The target is a winged helix-turn-helix domain-containing protein from Planctomycetota.

Target sequence: MATATLENELDTIGYTAGMIWHFLGDNGPTTMTQLVKAIDAPRDKVMQGVGWLAREGKICYEEGSRSKTIRLV

Starting antibody Fv (heavy chain H:, light chain L:, each numbered sequentially): VH: QVQLQQSGPELVRPGASVKMSCKASGYDITRGRMHWVKQRPGQALEWIGMIRPEDGYTTLNQKFRGKATLNVDKSSNTAYMQLSSLTSEDSAVYYCARFLQYAAYWGQGTTLTVSS VL: DIQMTQSPASLSASVGETVTITCRASENVYLFLTWYQQKQGKSPQLLVYNANKLAEGVPSRFSGSGSGTQFSLKINSLQPEDFGGYFCQHNFLSSWTFGGGTKLEVK

Folding the sequences together gives this model.
Amino acid sequence: MATATLENELDTIGYTAGMIWHFLGDNGPTTMTQLVKAIDAPRDKVMQGVGWLAREGKICYEEGSRSKTIRLV
Amino acid sequence: QVQLQQSGPELVRPGASVKMSCKASGYDITRGRMHWVKQRPGQALEWIGMIRPEDGYTTLNQKFRGKATLNVDKSSNTAYMQLSSLTSEDSAVYYCARFLQYAAYWGQGTTLTVSS
Amino acid sequence: DIQMTQSPASLSASVGETVTITCRASENVYLFLTWYQQKQGKSPQLLVYNANKLAEGVPSRFSGSGSGTQFSLKINSLQPEDFGGYFCQHNFLSSWTFGGGTKLEVK
Repeated sequence: MATATLENELDTIGYTAGMIWHFLGDNGPTTMTQLVKAIDAPRDKVMQGVGWLAREGKICYEEGSRSKTIRLV
Repeated sequence: QVQLQQSGPELVRPGASVKMSCKASGYDITRGRMHWVKQRPGQALEWIGMIRPEDGYTTLNQKFRGKATLNVDKSSNTAYMQLSSLTSEDSAVYYCARFLQYAAYWGQGTTLTVSS
Repeated sequence: DIQMTQSPASLSASVGETVTITCRASENVYLFLTWYQQKQGKSPQLLVYNANKLAEGVPSRFSGSGSGTQFSLKINSLQPEDFGGYFCQHNFLSSWTFGGGTKLEVK
């Protein structure tokens, strides 16, 4: 967490979604496993953040040769 | 190292269009978004919009819809912005920029002067 | 689009003083707020990212704070090189608008 305080669970999910959005913008298509390792948040929060972005229409999934990747729309 | 090199100054008449360029070096332009920013002399920065170079998807500030058109040539690693129907209000320095979460890379700016 | 309101628009201060500049967002931008410094005739330079993290090479007299919709940039013990322009920008998702800017001038 940054030194500024996130006041509640919903703010934490929104902040996590923002971190994922930036990571995908910076690094391109990324697997869920890679996101969980890269984002400074618990796995559950990373998954909730991905769900947030999916509901907002900000990401899509692409089939890779080994696994699905997530990328920004 | 990342560098953004913008085209030179433009002097144009009202009503014309202008196209300016932003050539990226030190990274593949298709990795991330390219942003464009306007700044009139002595005034605030205005975000014009951004383009995803991979597929050309753009997001524009509502103020600049119909004014600015963003494009990319992937083969030359270059982003372009066209401004149409120029007026004196369009006289400004225009920047391209690559914004990351922890860093920002700005072009040197292109000065546009719209003069009758 | 999320609107950014920055204040004050201009500010006069002396070397050694401490100043604070504020930005308000019209919607929750969490911690996705960036501060830039801009010297006359130059491209902006990154000062603070993620509301409170100093960019590389930025002196510790600069500090950012805030979250959600209200943010501040504080400059302790102003130095001569600190006079110039300051801008906030949110970068939460798809719009990346700037505040109106603050001109920090020597008194």

All structures and binding outcomes are computed predictions, not measurements.

## Variant 1

Relative to the starting sequence, H:R31->F with L:W96->F leaves the predicted association about the same. In CDR-L3, phenylalanine rests against target W21 and H22 as tryptophan does, suggesting that a smaller ring suffices. H:F31 gives up marginal contact with target D26 and N27. Neither change is kept.

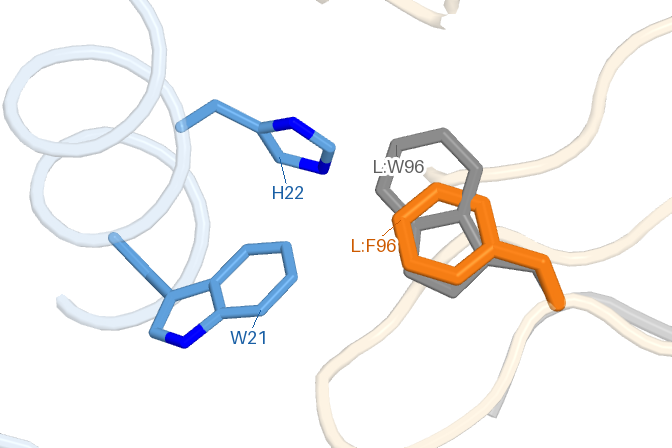
L:W96->F beside target W21 and H22, with the old side chain gray, the new one orange and target residues blue. The close-ups each come from a single predicted structure, whose polar contacts are dashed; the text follows the consensus of the predictions, so the two can differ.

## Variant 2

For H:L100->F with L:F32->L, the prediction is much poorer binding. In the parent sequence, L:F32 of CDR-L1 lies against target Y15, G18, M19 and H22, while H:L100 only grazes target D26. The variant cannot be placed reliably, so a cost from losing the ring is only an inference. Both changes are dropped.

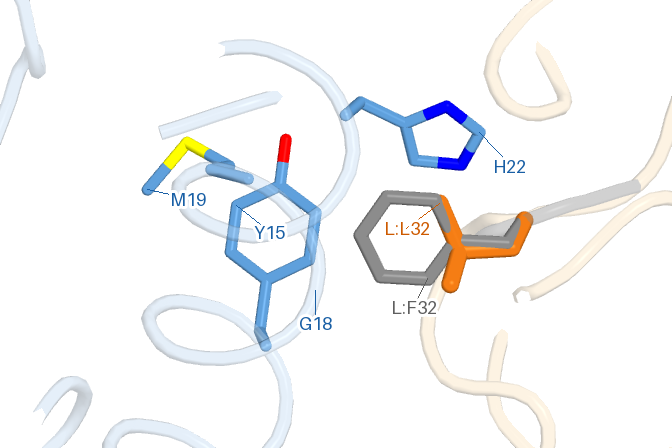
L:F32->L, overlaid on the parent pose, with target Y15, G18, M19 and H22.

## Variant 3

Under H:L100->S and L:N52->T, predicted affinity rises. In CDR-L2, threonine meets target A4, perhaps through its methyl group, where asparagine has no stable partner. H:S100 makes no lasting contact. Elsewhere, H:G32 gains a backbone hydrogen bond with target D26, while H:R52 loses contacts with target L72 and V73. This becomes the parent sequence.

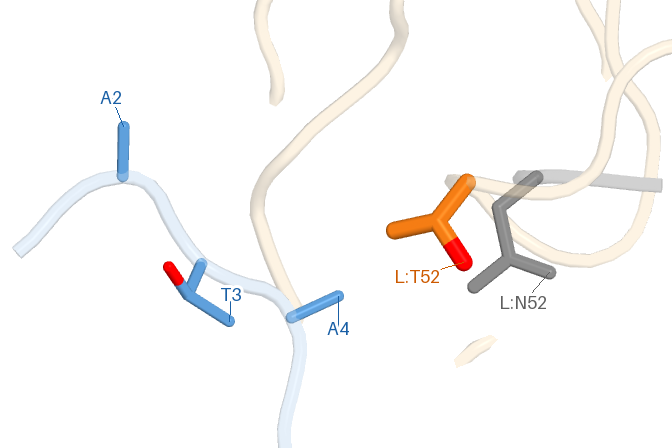
L:N52->T near target A2, T3 and A4.

## Variant 4

The computed effect of H:E54->R with H:Y102->L on binding is positive. Unlike glutamate, the CDR-H2 arginine reaches target N27 and hydrogen-bonds to its backbone, a role suited to a long donor side chain. Neither residue at H:102 engages the target steadily. H:R52 gains a bond to the target G25 backbone, while H:G32 loses its bond to target D26. Both changes carry forward.

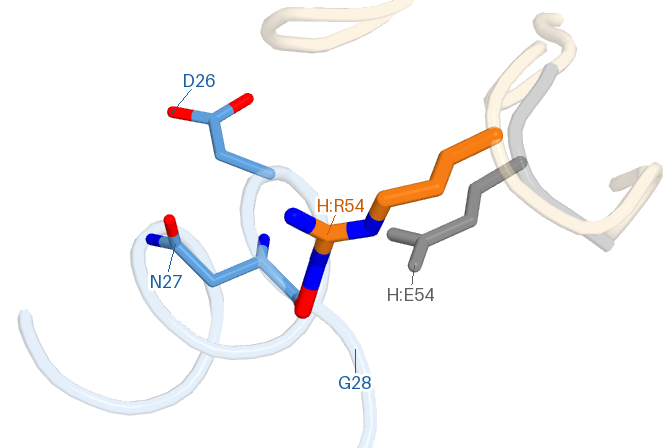
H:E54->R near target D26, N27 and G28.

## Variant 5

The variant with H:S100->G and L:S94->D is predicted to bind less strongly than the parent sequence. L:D94 gains contact with target W21, but H:R52 loses its bonds to the backbone of target L24 and G25. Neither residue at H:100 holds the target, so any cost of glycine may be indirect, through a looser CDR-H3. The pair is discarded.

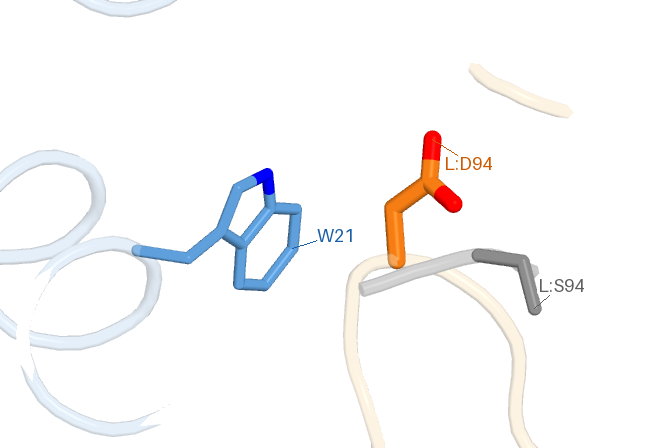
L:S94->D beside target W21.

## Variant 6

Relative to the parent sequence, L:S94->D with L:W96->F strengthens the modelled association. Aspartate forms a salt bridge with target K58 that neutral serine cannot, and phenylalanine contacts target W21 and H22, where tryptophan now meets only H22. These gains may offset the lost salt bridge between H:R33 and target D26. Neither change is tested alone, and both are kept.

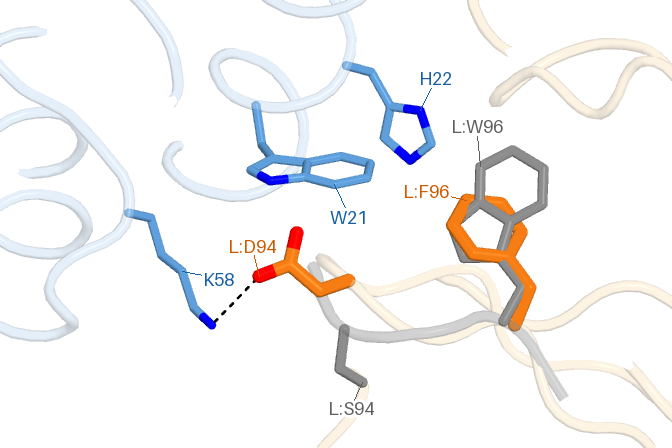
L:W96->F and L:S94->D with target W21, H22 and K58.

## Variant 7

For H:R33->F, L:T52->N and L:F92->L, the computed result is much poorer binding. H:F33 stays on target W21 but trades G25 for L72, and L:52 is peripheral either way. Leucine at L:92 loses the contact with target G18. Glycine exposes a flat patch of helix that may suit a ring better, although this change is not isolated. None is retained.

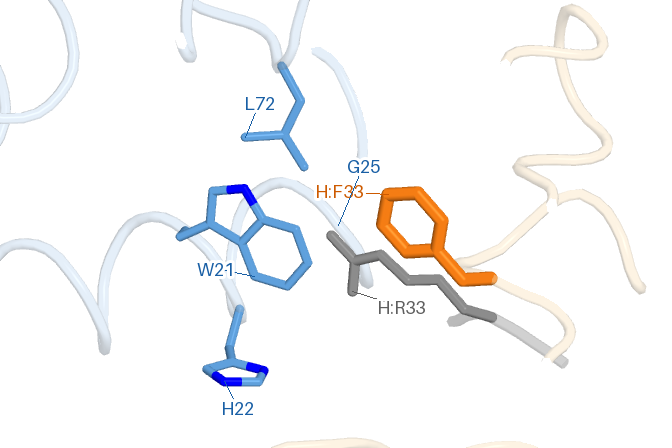
H:R33->F with target W21, H22, G25 and L72.

## Variant 8

Under H:D55->E and L:F92->N, predicted affinity falls sharply. Neither acid at H:55 has a stable partner here. Asparagine at L:92 contacts target W21 instead of G18, and H:R33 leaves target W21 and G25 for D26. The result again suggests that a ring over target G18 matters. The parent sequence stands.

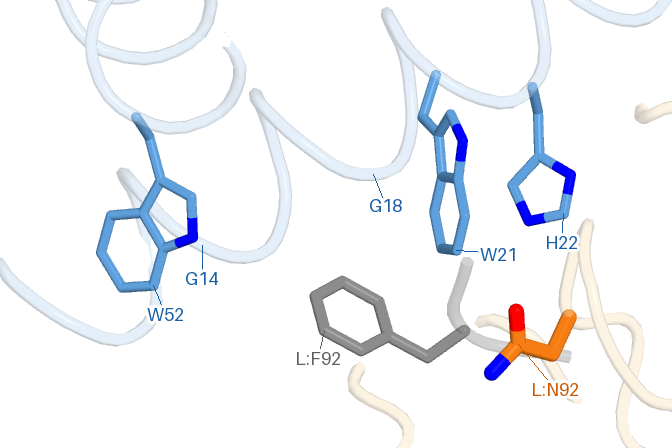
L:F92->N with target G14, G18, W21, H22 and W52.

## Variant 9

The modelled effect of H:G32->P with L:F96->M on binding is strongly negative. Flexible methionine fails to reproduce the ring's contacts with target W21 and H22. Proline loses glycine's light touch on target G25 and D26 and may distort CDR-H1. Either could be responsible, and both are dropped.

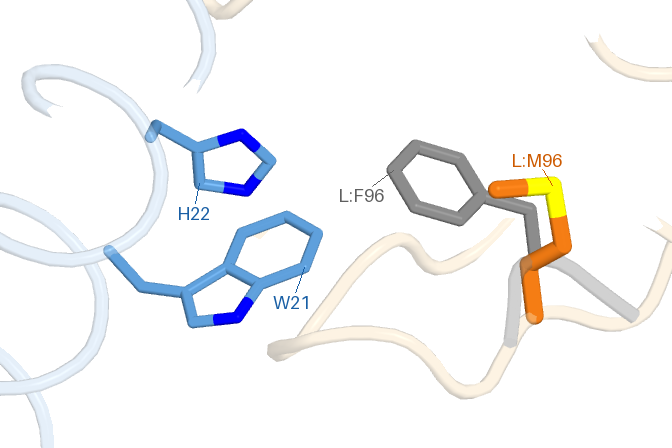
L:F96->M beside target W21 and H22.

## Variant 10

The variant with H:Q101->H and L:F32->Y is expected to bind about as strongly as the parent sequence. In CDR-H3, histidine stays against target H22 but loses glutamine's hydrogen bond to target Y15. L:Y32 keeps most of the ring contacts and adds bonds to the backbone of target Y15 and M19. Gains and losses may cancel, and neither change is kept.

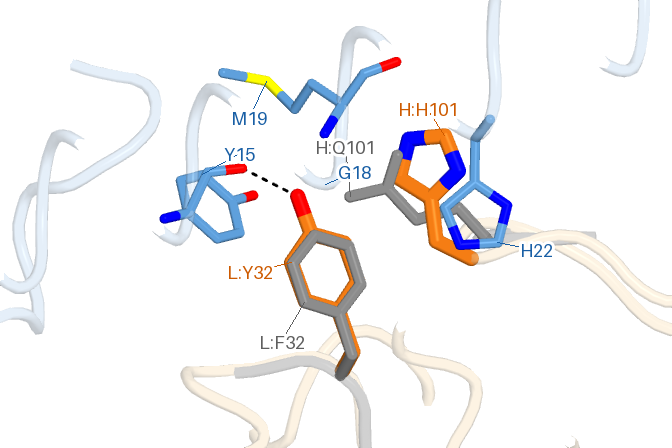
L:F32->Y and H:Q101->H with target Y15, G18, M19 and H22.

## Variant 11

Relative to the parent sequence, H:R33->Q, H:P53->S and H:D55->E strengthen the predicted association. H:Q33 keeps contact with target W21 but not G25, and H:53 has no steady partner before or after. Glutamate, longer than aspartate, now reaches target L72 and V73. H:R52 settles against target L72 and away from R71, plausibly easing charge repulsion. All three changes carry forward, their separate contributions unresolved.

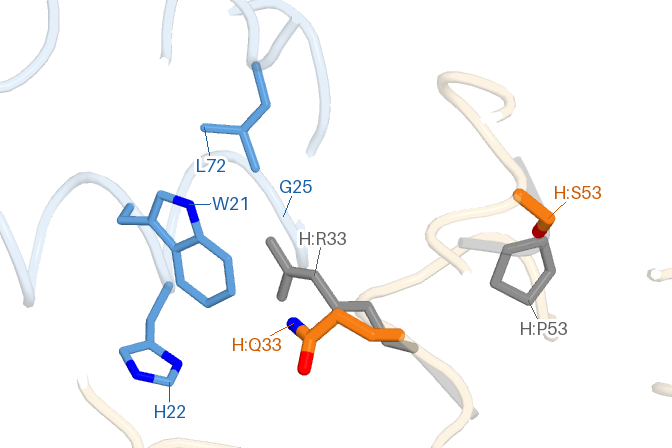
H:R33->Q and H:P53->S with target W21, H22, G25 and L72.

## Variant 12

For L:F32->Y with L:L93->F, the prediction is poorer binding. Tyrosine repeats its contacts from variant 10. At L:93, phenylalanine extends beyond leucine's partner, target W21, to A17, L53 and K58, but neighbouring L:F92 loses target G18. The bulkier residue may displace a more valuable contact. Both changes are discarded.

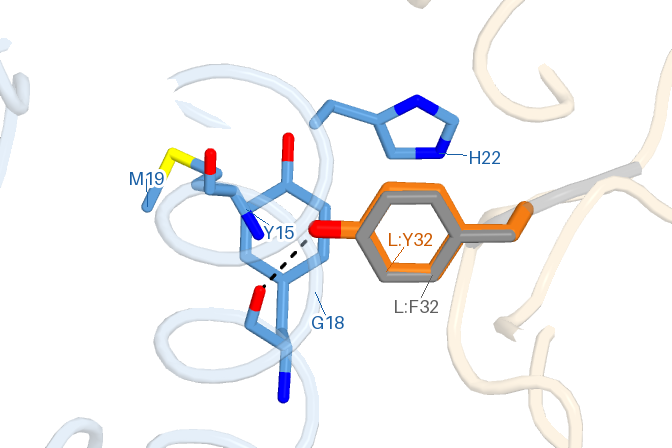
L:F32->Y with target Y15, G18, M19 and H22.

## Variant 13

Under H:R31->P and L:L31->P, computed affinity drops steeply. H:P31 loses arginine's hydrogen bond to the target D26 backbone, and L:P31 retains target Y15 but loses A4 and L6. Proline is short, rigid and unable to donate a hydrogen bond, which may suit these loops poorly. The parent sequence stands.

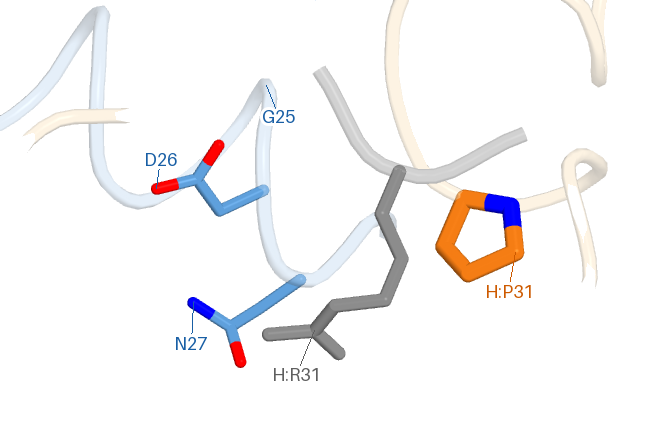
H:R31->P near target G25, D26 and N27.

## Variant 14

The predicted effect of H:Y57->F with L:Y30->F on binding is roughly neutral. L:F30 preserves the contacts with target D11, G14, Y15 and W52, while H:F57 only brushes target V73, where tyrosine sits more closely. Neither hydroxyl appears essential. The changes are not kept.

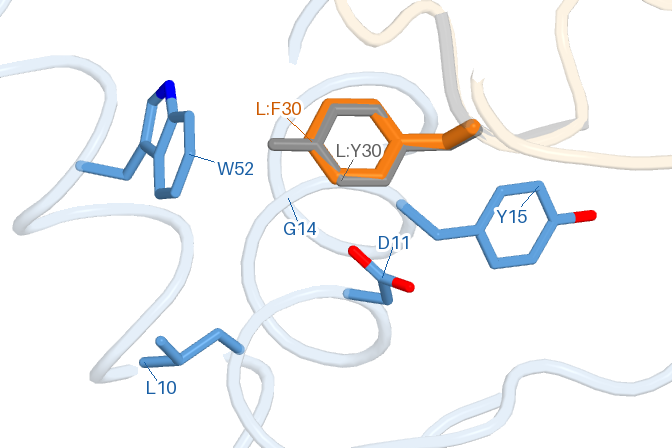
L:Y30->F with target L10, D11, G14, Y15 and W52.

## Variant 15

The variant with H:G32->D, H:R52->K and L:N28->V is predicted to bind far less strongly than the parent sequence. H:D32 loses glycine's backbone bond with target G25 and puts negative charge near target D26. H:K52 bonds to the backbone of target G25 instead of V73, and nonpolar L:V28 loses the hydrogen bond to target D11. Each could contribute, and none is retained.

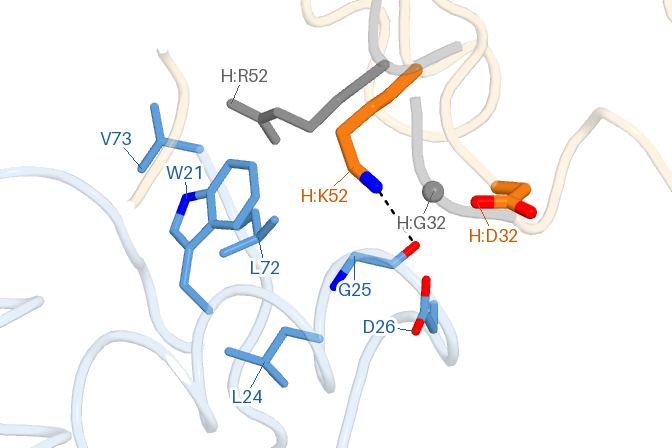
H:R52->K and H:G32->D with target W21, L24, G25, D26, L72 and V73.

## Final design

The best design is variant 11, with a confidently modelled interface and far better predicted binding than the start. It carries H:R33->Q, H:P53->S, H:E54->R, H:D55->E, H:L100->S, H:Y102->L, L:N52->T, L:S94->D and L:W96->F.

Final sequence: VH: QVQLQQSGPELVRPGASVKMSCKASGYDITRGQMHWVKQRPGQALEWIGMIRSREGYTTLNQKFRGKATLNVDKSSNTAYMQLSSLTSEDSAVYYCARFSQLAAYWGQGTTLTVSS VL: DIQMTQSPASLSASVGETVTITCRASENVYLFLTWYQQKQGKSPQLLVYNATKLAEGVPSRFSGSGSGTQFSLKINSLQPEDFGGYFCQHNFLDSFTFGGGTKLEVK

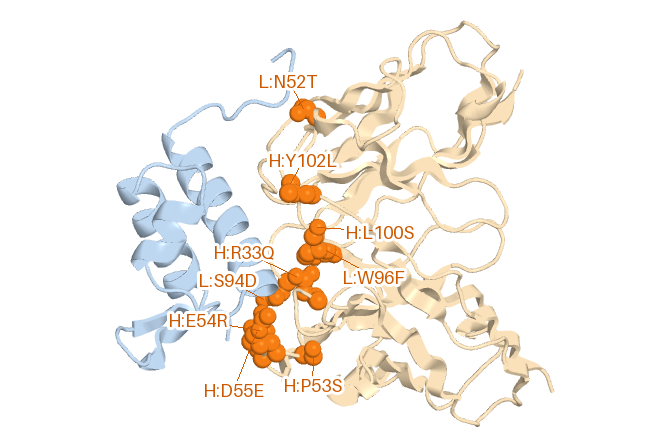
The final complex, with the target pale blue, the binder pale orange and side chains that differ from the start as orange spheres.

The predictions favor aromatic rings at L:30, L:32, L:92 and L:96, covering the target helix around G14, Y15, G18, W21 and H22. Phenylalanine or tyrosine appears acceptable at L:30 and L:32. Around these, the favored design has leucines at L:31 and L:93, threonine at L:52 against target A4, a hydrogen-bond donor at L:28 for target D11, and an acid at L:94 for target K58.

In the heavy chain, the predictions favor arginines at H:31, H:52 and H:54 that bond to exposed target backbone, glycine at H:32 beside target G25, and H:E55 against target L72 and V73. H:Q33 rests on target W21, and H:R98 pairs with target D26.

They disfavor non-aromatic residues at L:32, L:92 or L:96, extra bulk at L:93, proline at H:31, H:32 or L:31, and negative charge beside target D26. Because every variant combines changes, these single-position preferences remain inferences.